# Fitting a Nanobody to the Helical Face of a Phage Protein

A surface that mixes nonpolar and charged side chains poses a double problem: a binder must cover the hydrocarbon while leaving each charge with water or a partner. The target here, a phage protein, presented such a surface along its helices, and the binder was a 118-residue nanobody.

Target sequence: MTRRTITLTIADKDFDFTLGAPEVTKYFNAMTQTNKIAPAHNLLSTSVKADQRDDLKLYLVNPVTVIQIAGALLEEFSPDVEITVKKPSDTPSA

Starting nanobody: QVQLVETGGGLVQPGGSLKLSCAASGSISSKYSMGWYRQAPGKQRELVATMLGGMPLNSEDSVKGRFTISRDNAKNTVYLQMNSLKPEDTAVYYCNAFRLRNVYDDYWGQGTQVTVSS

Structure prediction before any mutation:
């Protein structure tokens, strides 16, 4: 998996994150049952464009926000390779 | 709620193979990372491999090329094919699913023992 740049809009500001499989693998490997915030913080801090790091830190004070931003980044990073047939009966309504 | 059930563990000789299965009893979307961790006696739990959407991620070079994670979305099941097993692979293997936007809302299976011994 090559490196990708993903833009997330946080509080009406765009932040650019560049990451690849090694950074994502490090994130998942660092998580434990009791240590979920620091891996997320590290993922965001090390992948964000360098001149945006200080601005991003303003939004990383709240641990819930840190987790949510990291999750959004990973959702955009994970390509849906099965872009498969859209079966009529497989689409959930809710 | 989602429940995860692991199968396929057991005792195997060095150089052998095992295929672990983890079936989810509920809907698992692309919003989850679903995969395998292991914990050997006296060690911390560590990532083995996970499916992030359709992309496999392997944790360590030591398992790279020997273990293959795959997914059957129709069955909500992930598999871990383990080849060329070594005694150091002996551990309890746990299936796991993390909700990407809230990793505190995660699911773990009961674990399945894999023992690699002569």
């Amino acid at each position: 998996m090559t490196r990708r740049t993903i833009t997330l809009t946080i509080a009406d500001k765009d932040f650019d994150f560049t990451l690849g499989a090694p950074e994502v693998t490090k994130y998942f490997n660092a998580m434990t049952q009791t240590n979920k915030i620091a891996p997320a913080h590290n993922l965001l801090s090390t992948s964000v464009k360098a001149d945006q790091r200080d601005d991003l830190k303003l939004y990383l004070v709240n641990p819930v926000t840190v987790i949510q931003i990291a999750g959004a980044l990973l959702e955009e990073f994970s390509p849906d390779v099965e872009i498969t047939v859209k079966k009529p009966s497989d689409t959930p309504s809710a | 709620q989602v429940q995860l059930v692991e199968t396929g563990g057991g005792l195997v000789q060095p150089g052998g193979s095992l295929k672990l299965s983890c079936a989810a009893s509920g809907s698992i979307s692309s919003k989850y990372s679903m995969g395998w961790y292991r914990q050997a006696p006296g060690k911390q739990r560590e990532l083995v491999a996970t499916m992030l959407g359709g992309m496999p991620l392997n944790s360590e070079d030591s398992v790279k090329g020997r273990f293959t994670i795959s997914r059957d979305n129709a069955k909500n099941t992930v598999y871990l094919q383990m080849n060329s097993l070594k005694p150091e692979d002996t551990a309890v293997y746990y299936c796991n699913a993390f909700r990407l936007r809230n990793v505190y809302d995660d699911y773990w299976g009961q674990g399945t023992q894999v023992t690699v011994s002569s």

All structures and outcomes described here were computed rather than measured. Numbering is sequential along each chain and follows no antibody scheme.

At the start, the nanobody surrounded target F28 with residues from its framework and all three binding loops, CDR1 to CDR3. Binder R101 formed a salt bridge with target E75, and binder D106 another with target K36. Each variant was built on, and compared with, the best design so far, called the template.

## R101H

The predicted outcome of R101H was no real change in binding. In CDR3, the arginine had lain against target G71, A72 and E75. Histidine kept these neighbours and replaced the salt bridge to E75 with a hydrogen bond, suggesting that a full positive charge was dispensable. The template kept R101.

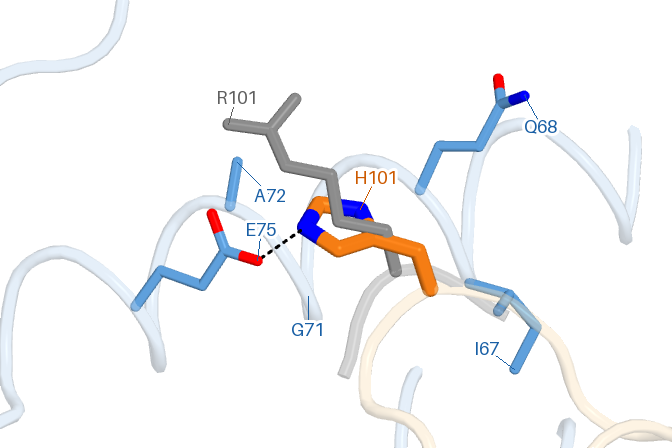
R101H, with the old side chain in gray, the new one in orange, and target I67, Q68, G71, A72 and E75 in blue. These views use one predicted model apiece and draw its polar contacts as dashes; only those that persist from model to model count as bonds in the text.

## N58I

In this binder, N58I boosted predicted binding and entered the template. Both asparagine and isoleucine at this CDR2 position only grazed target T25, while neighbouring binder L57 exchanged a contact with target F28 for one with M1. The contacts did not explain the gain, although a β-branched residue may have favored a useful backbone shape.

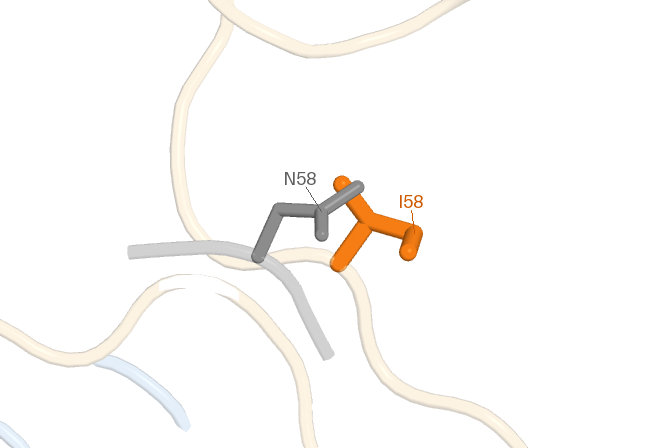
N58I, with no target residue near enough to be drawn.

## L57F

For the binder carrying L57F, modelled association was on par with the template, which stayed unchanged. The CDR2 leucine had touched target M1, A21 and V24, and phenylalanine retained only A21 and V24. Elsewhere, binder V103 gained a backbone hydrogen bond to target K36. The small nonpolar patch apparently accepted a ring without rewarding it.

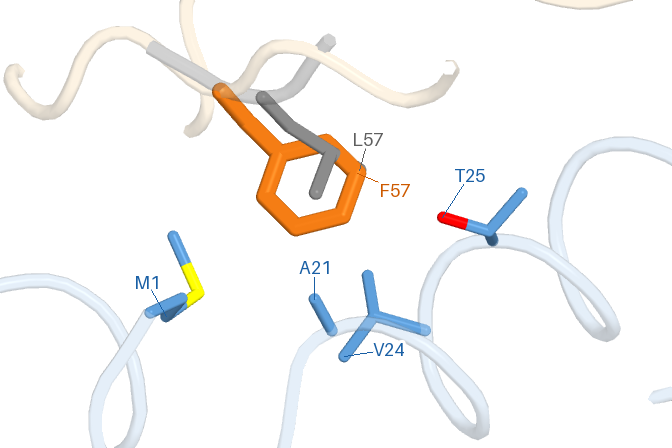
L57F beside target M1, A21, V24 and T25.

## V103P

Once V103P was in the sequence, predicted affinity was higher, and the variant became the template. Like valine, this CDR3 proline rested on target M31, K36 and I67, and it added a backbone hydrogen bond to K36. That bond had also appeared with L57F, without net benefit, so the gain may have owed more to the proline ring restraining the loop.

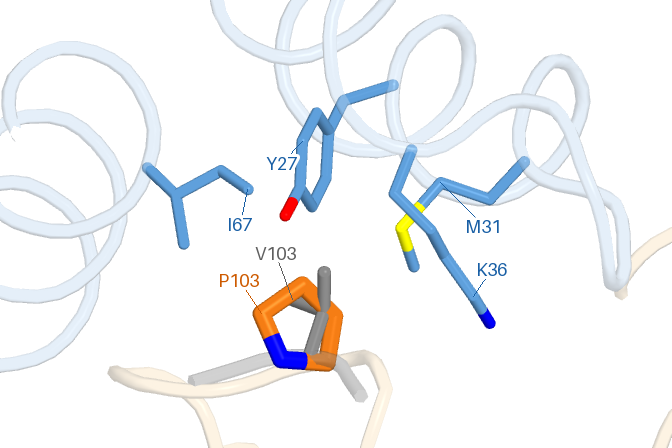
V103P among target Y27, M31, K36 and I67.

## L100I

The CDR3 substitution L100I left computed binding about as it was and was not retained. Leucine had contacted target L74 and E75, and isoleucine reached G71 as well. Moving the branch point of this hydrophobic side chain seemed to matter little.

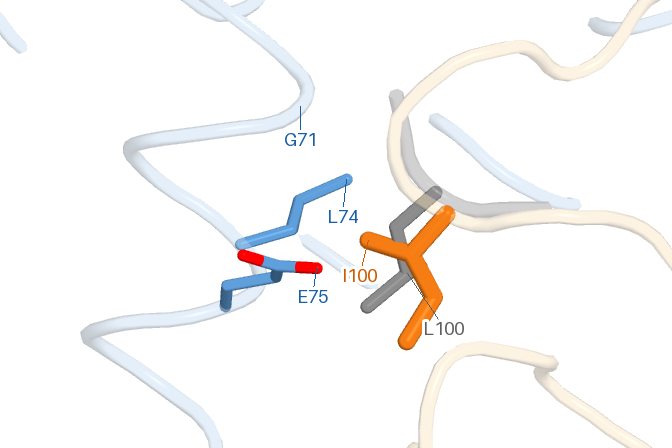
L100I against target G71, L74 and E75.

## Y104W

Under Y104W, predicted binding was worse, so tyrosine stayed. This CDR3 ring had lain against target K36 and I67, and tryptophan extended the contact to I37. The wider contact did not account for the loss, though the bulkier indole may have fitted less comfortably.

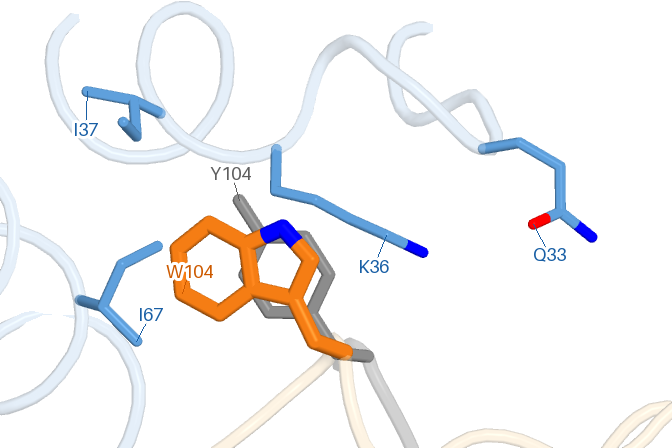
Y104W near target Q33, K36, I37 and I67.

## G53S and Y104R

The outcome of G53S with Y104R was a large loss of predicted binding, and both were discarded. Position 53 in CDR2 remained at the fringe, near target S78. Arginine at 104 lost the tyrosine's packing and scarcely reached target K36, whose like charge may have repelled it. Binder S33, Y37 and T50 also lost their interactions with target F28. The variant could not apportion the damage between the substitutions.

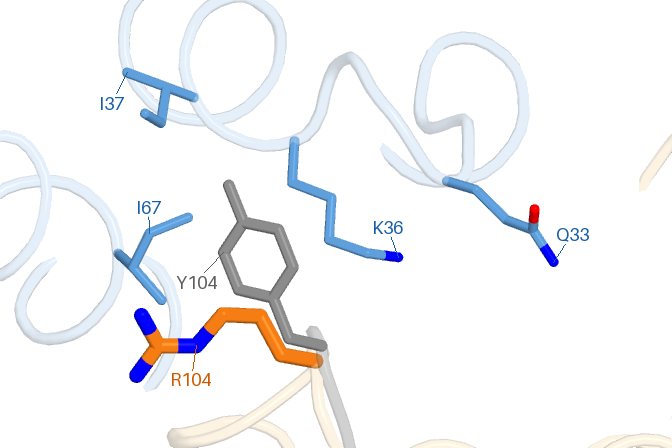
Y104R with target Q33, K36, I37 and I67.

## Y104F

In this binder, Y104F reduced predicted binding and was set aside. Phenylalanine preserved the contacts with target K36 and I67 and added I37, while binder L57 regained target F28. The result pointed to a role for the tyrosine hydroxyl, perhaps in keeping the ring's edge solvated, but the contacts revealed no partner for it.

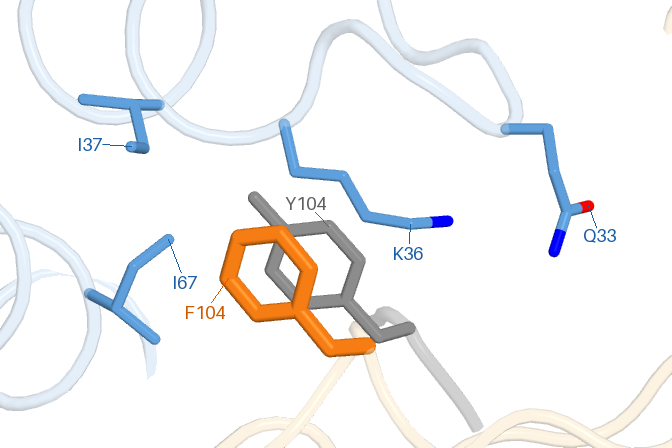
Y104F alongside target Q33, K36, I37 and I67.

## L52T and N102G

For the binder carrying L52T and N102G, modelled association was strongly disfavored, and the template stood. L52 in CDR2 had contacted target F77 and S78, with a backbone hydrogen bond to S78, whereas N102 in CDR3 had only brushed target I67. The variant could not be placed reliably on the target, so its contacts were unknown. Lost hydrophobic surface, a more flexible CDR3, or both could have been responsible.

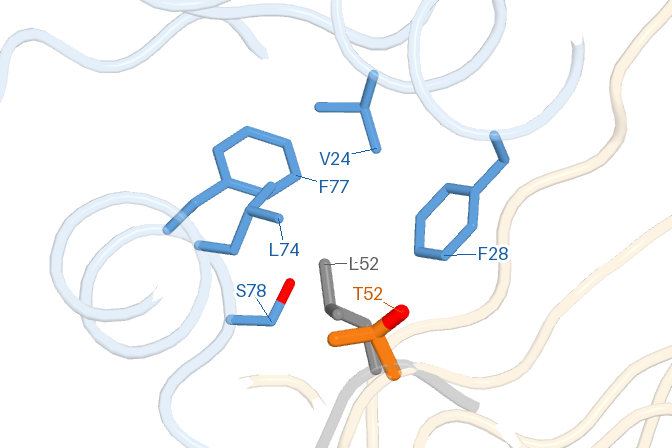
L52T with target V24, F28, L74, F77 and S78.

## T50L and S59F

Once T50L and S59F were both in CDR2, expected affinity was lower, and neither was kept. Leucine still met target F28, and phenylalanine pressed on target T25 and F28 where serine had hardly touched T25. Binder L100 also gained contacts. However, binder S33 left target F28, and the hydrogen bonds from binder Y37 and L47 to target F28 and N29 disappeared. The added bulk may have crowded an already fitted pocket.

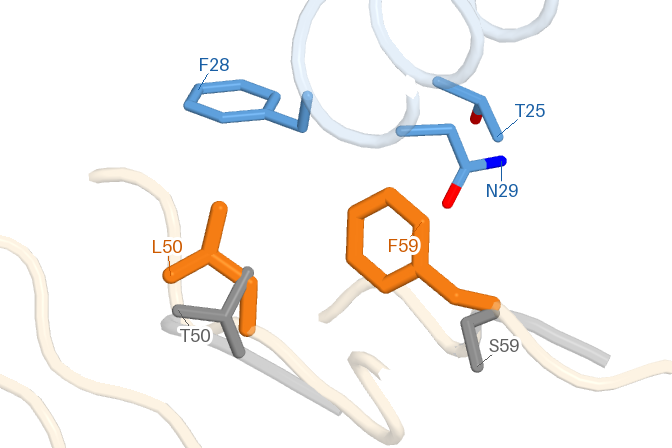
T50L and S59F near target T25, F28 and N29, with the old binder laid onto the new pose.

## L52M

The CDR2 substitution L52M left predicted binding essentially unchanged, and leucine remained. Methionine kept the contacts with target F77 and S78 and reached V24 and F28, but lost the backbone hydrogen bond to S78. A flexible nonpolar chain of similar size appeared to be an even trade.

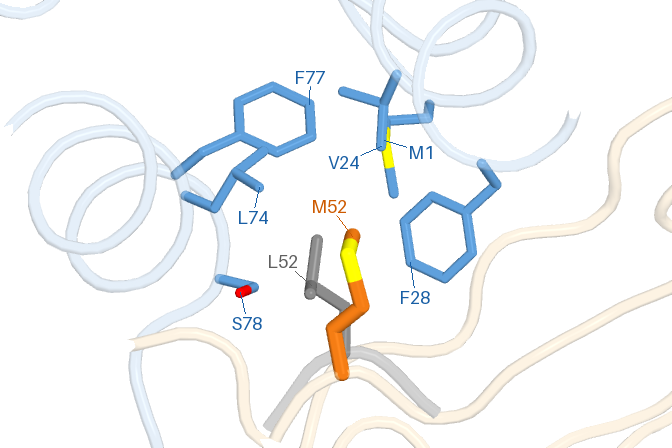
L52M among target M1, V24, F28, L74, F77 and S78.

## P56V

Under P56V, computed binding was far worse, so proline was retained. It had only skimmed target M1, and valine made no persistent contact. Nearby, binder L52 lost target F77 and binder M55 lost target M1, although binder L47 and L57 gained contacts. Proline probably acted indirectly, shaping CDR2 so that its neighbours met the target.

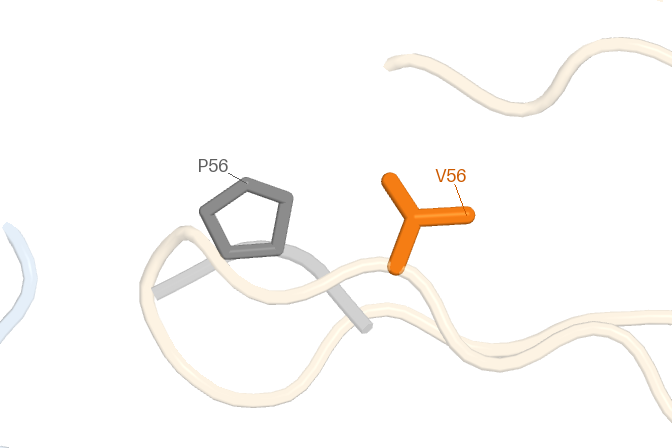
P56V, with no target residue close enough to appear.

## Y104S

The outcome of Y104S was a large drop in predicted binding, and the template was unchanged. Serine gave up the packing against target K36 and I67, and binder P103 lost both its contact with target M31 and its hydrogen bond to K36. Since the aromatic replacements had cost less, a ring here seemed to support the adjoining stretch of CDR3.

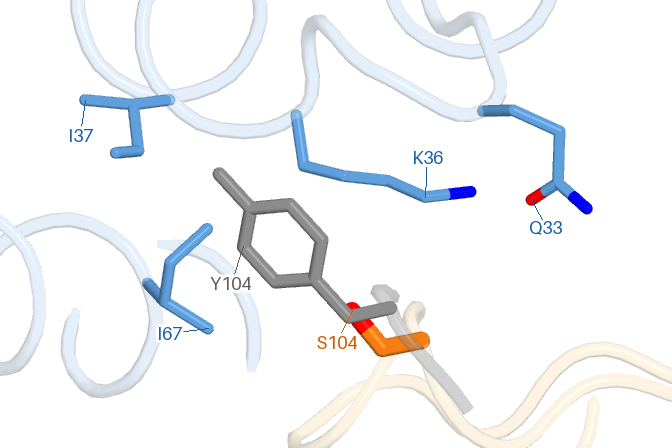
Y104S opposite target Q33, K36, I37 and I67.

## L100M and D106E

In this binder, L100M and D106E together greatly boosted predicted binding, and both CDR3 substitutions joined the template. Their partners did not change: methionine lay on target L74 and E75, and glutamate kept the salt bridge to target K36. Hydrogen bonds from binder Y37, L52 and P103 were even lost, so the contacts offered no clear explanation. Longer, more adaptable side chains may have reached the same partners with less strain, but neither substitution could be credited alone.

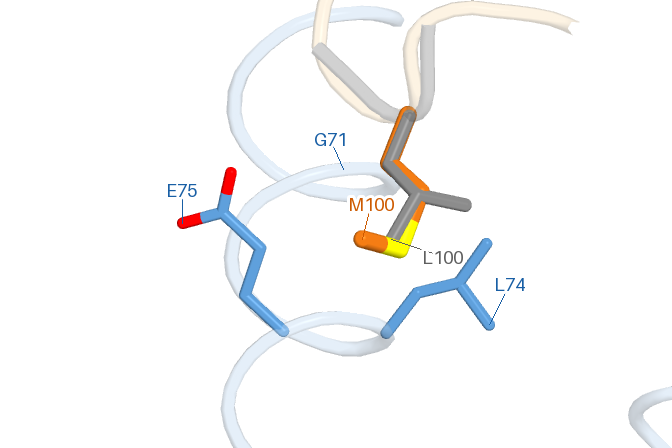
L100M against target G71, L74 and E75.

## L52Y

For the binder carrying L52Y, predicted association was disfavored relative to the template, which kept leucine. That leucine now touched target F28 and F77. Tyrosine added target V24, L74, S78 and P79, with hydrogen bonds to the backbone of L74 and S78. Amid other rearrangements, binder M55 lost target F77 and S78, and binder L47 lost target T25. The large ring may have won its contacts at its neighbours' expense.

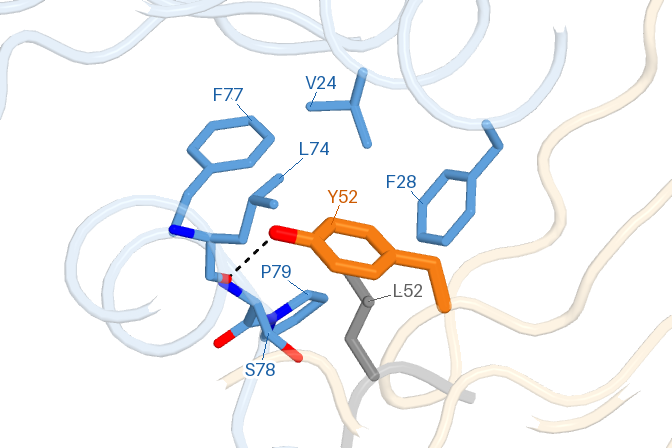
L52Y among target V24, F28, L74, F77, S78 and P79.

## E106H

Once E106H was in CDR3, predicted affinity was lower, and glutamate stayed. The salt bridge to target K36 gave way to a glancing contact, and binder M55 lost target M1. A mostly neutral histidine was presumably a poor replacement for a carboxylate opposite lysine.

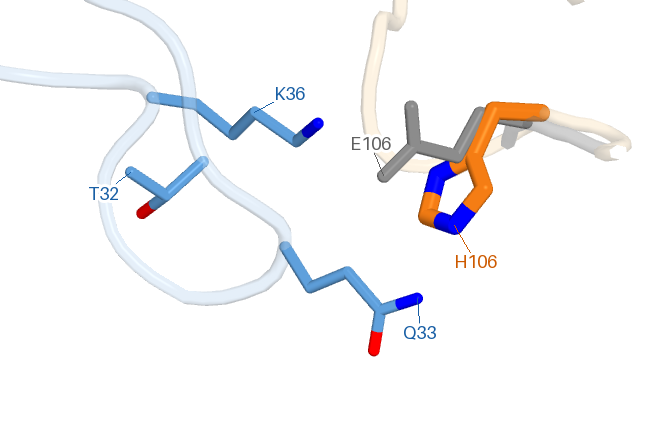
E106H near target T32, Q33 and K36.

## P56K and F98I

The paired substitutions P56K in CDR2 and F98I in CDR3 weakened modelled binding and were not adopted. Lysine lost proline's faint contact with target M1 and found no steady partner. Isoleucine kept target M31 but lost the phenylalanine's contact with F28, while binder P103 recovered its hydrogen bond to target K36. Either a loosened CDR2 or the missing aromatic contact could have contributed.

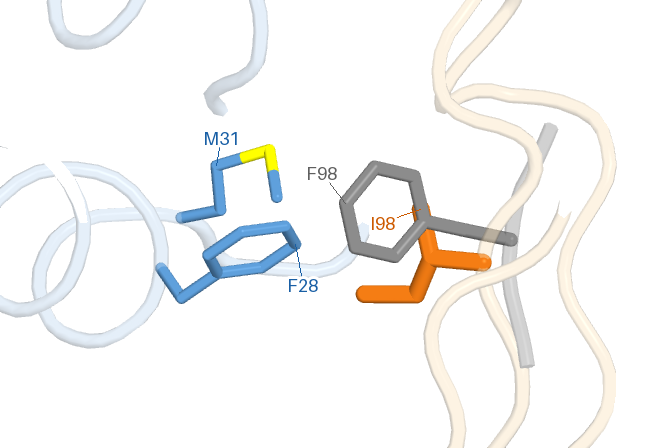
F98I beside target F28 and M31.

## R101N

Under R101N, predicted binding was essentially unaffected, and the template kept arginine. Asparagine lost the salt bridge to target E75 and only brushed I67, G71 and E75. Together with R101H, this suggested that the bridge contributed little, perhaps because the cost of desolvating its charges offset their attraction.

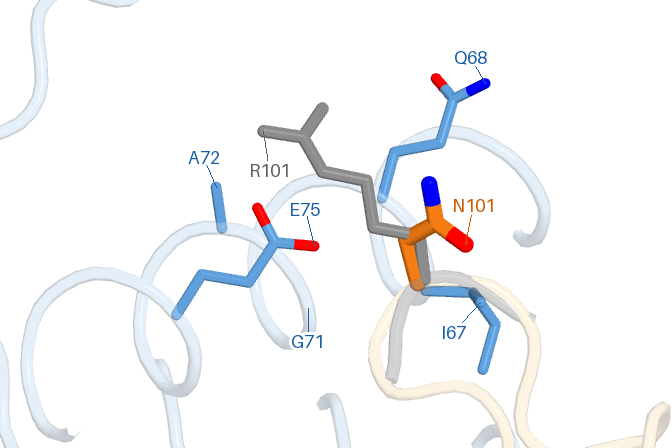
R101N facing target I67, Q68, G71, A72 and E75.

## The final design and the preferences of the site

The best design carried N58I, L100M, V103P and D106E. Its predicted binding was far better than that of the starting nanobody, and its interface was modelled with confidence.

Final nanobody: QVQLVETGGGLVQPGGSLKLSCAASGSISSKYSMGWYRQAPGKQRELVATMLGGMPLISEDSVKGRFTISRDNAKNTVYLQMNSLKPEDTAVYYCNAFRMRNPYDEYWGQGTQVTVSS

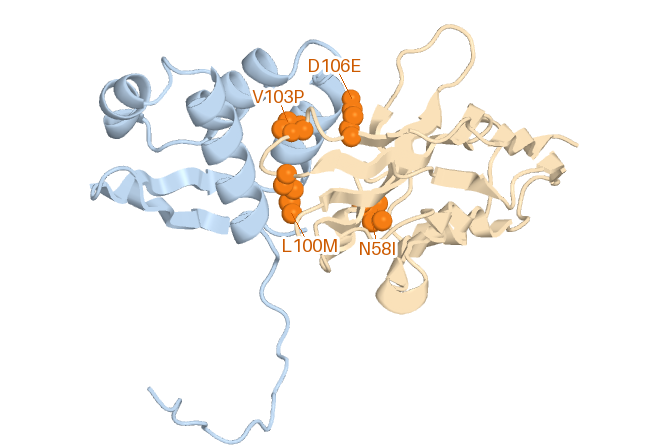
The final complex, with the target in pale blue, the binder in pale orange, and the side chains that differ from the start as orange spheres.

The predictions favored a close, uncrowded enclosure of target F28 by binder S33, Y37, L47, T50, L52 and F98, with binder M55 and L57 covering the adjacent nonpolar surface. Leucine or methionine suited position 52, whereas tyrosine there, or added bulk at 50 and 59 together, did not.

Around target K36, they favored proline at binder position 103, tyrosine specifically at 104, and an acid at 106, with the best result coming from E106 paired with M100. Position 101 tolerated other polar residues despite its salt bridge. Proline at 56 and isoleucine at 58 were preferred with almost no target contact, probably for their effect on loop shape. The changes to avoid, on these predictions, were replacing binder P56 or Y104, removing the charge opposite target K36, and enlarging side chains merely to gain contacts.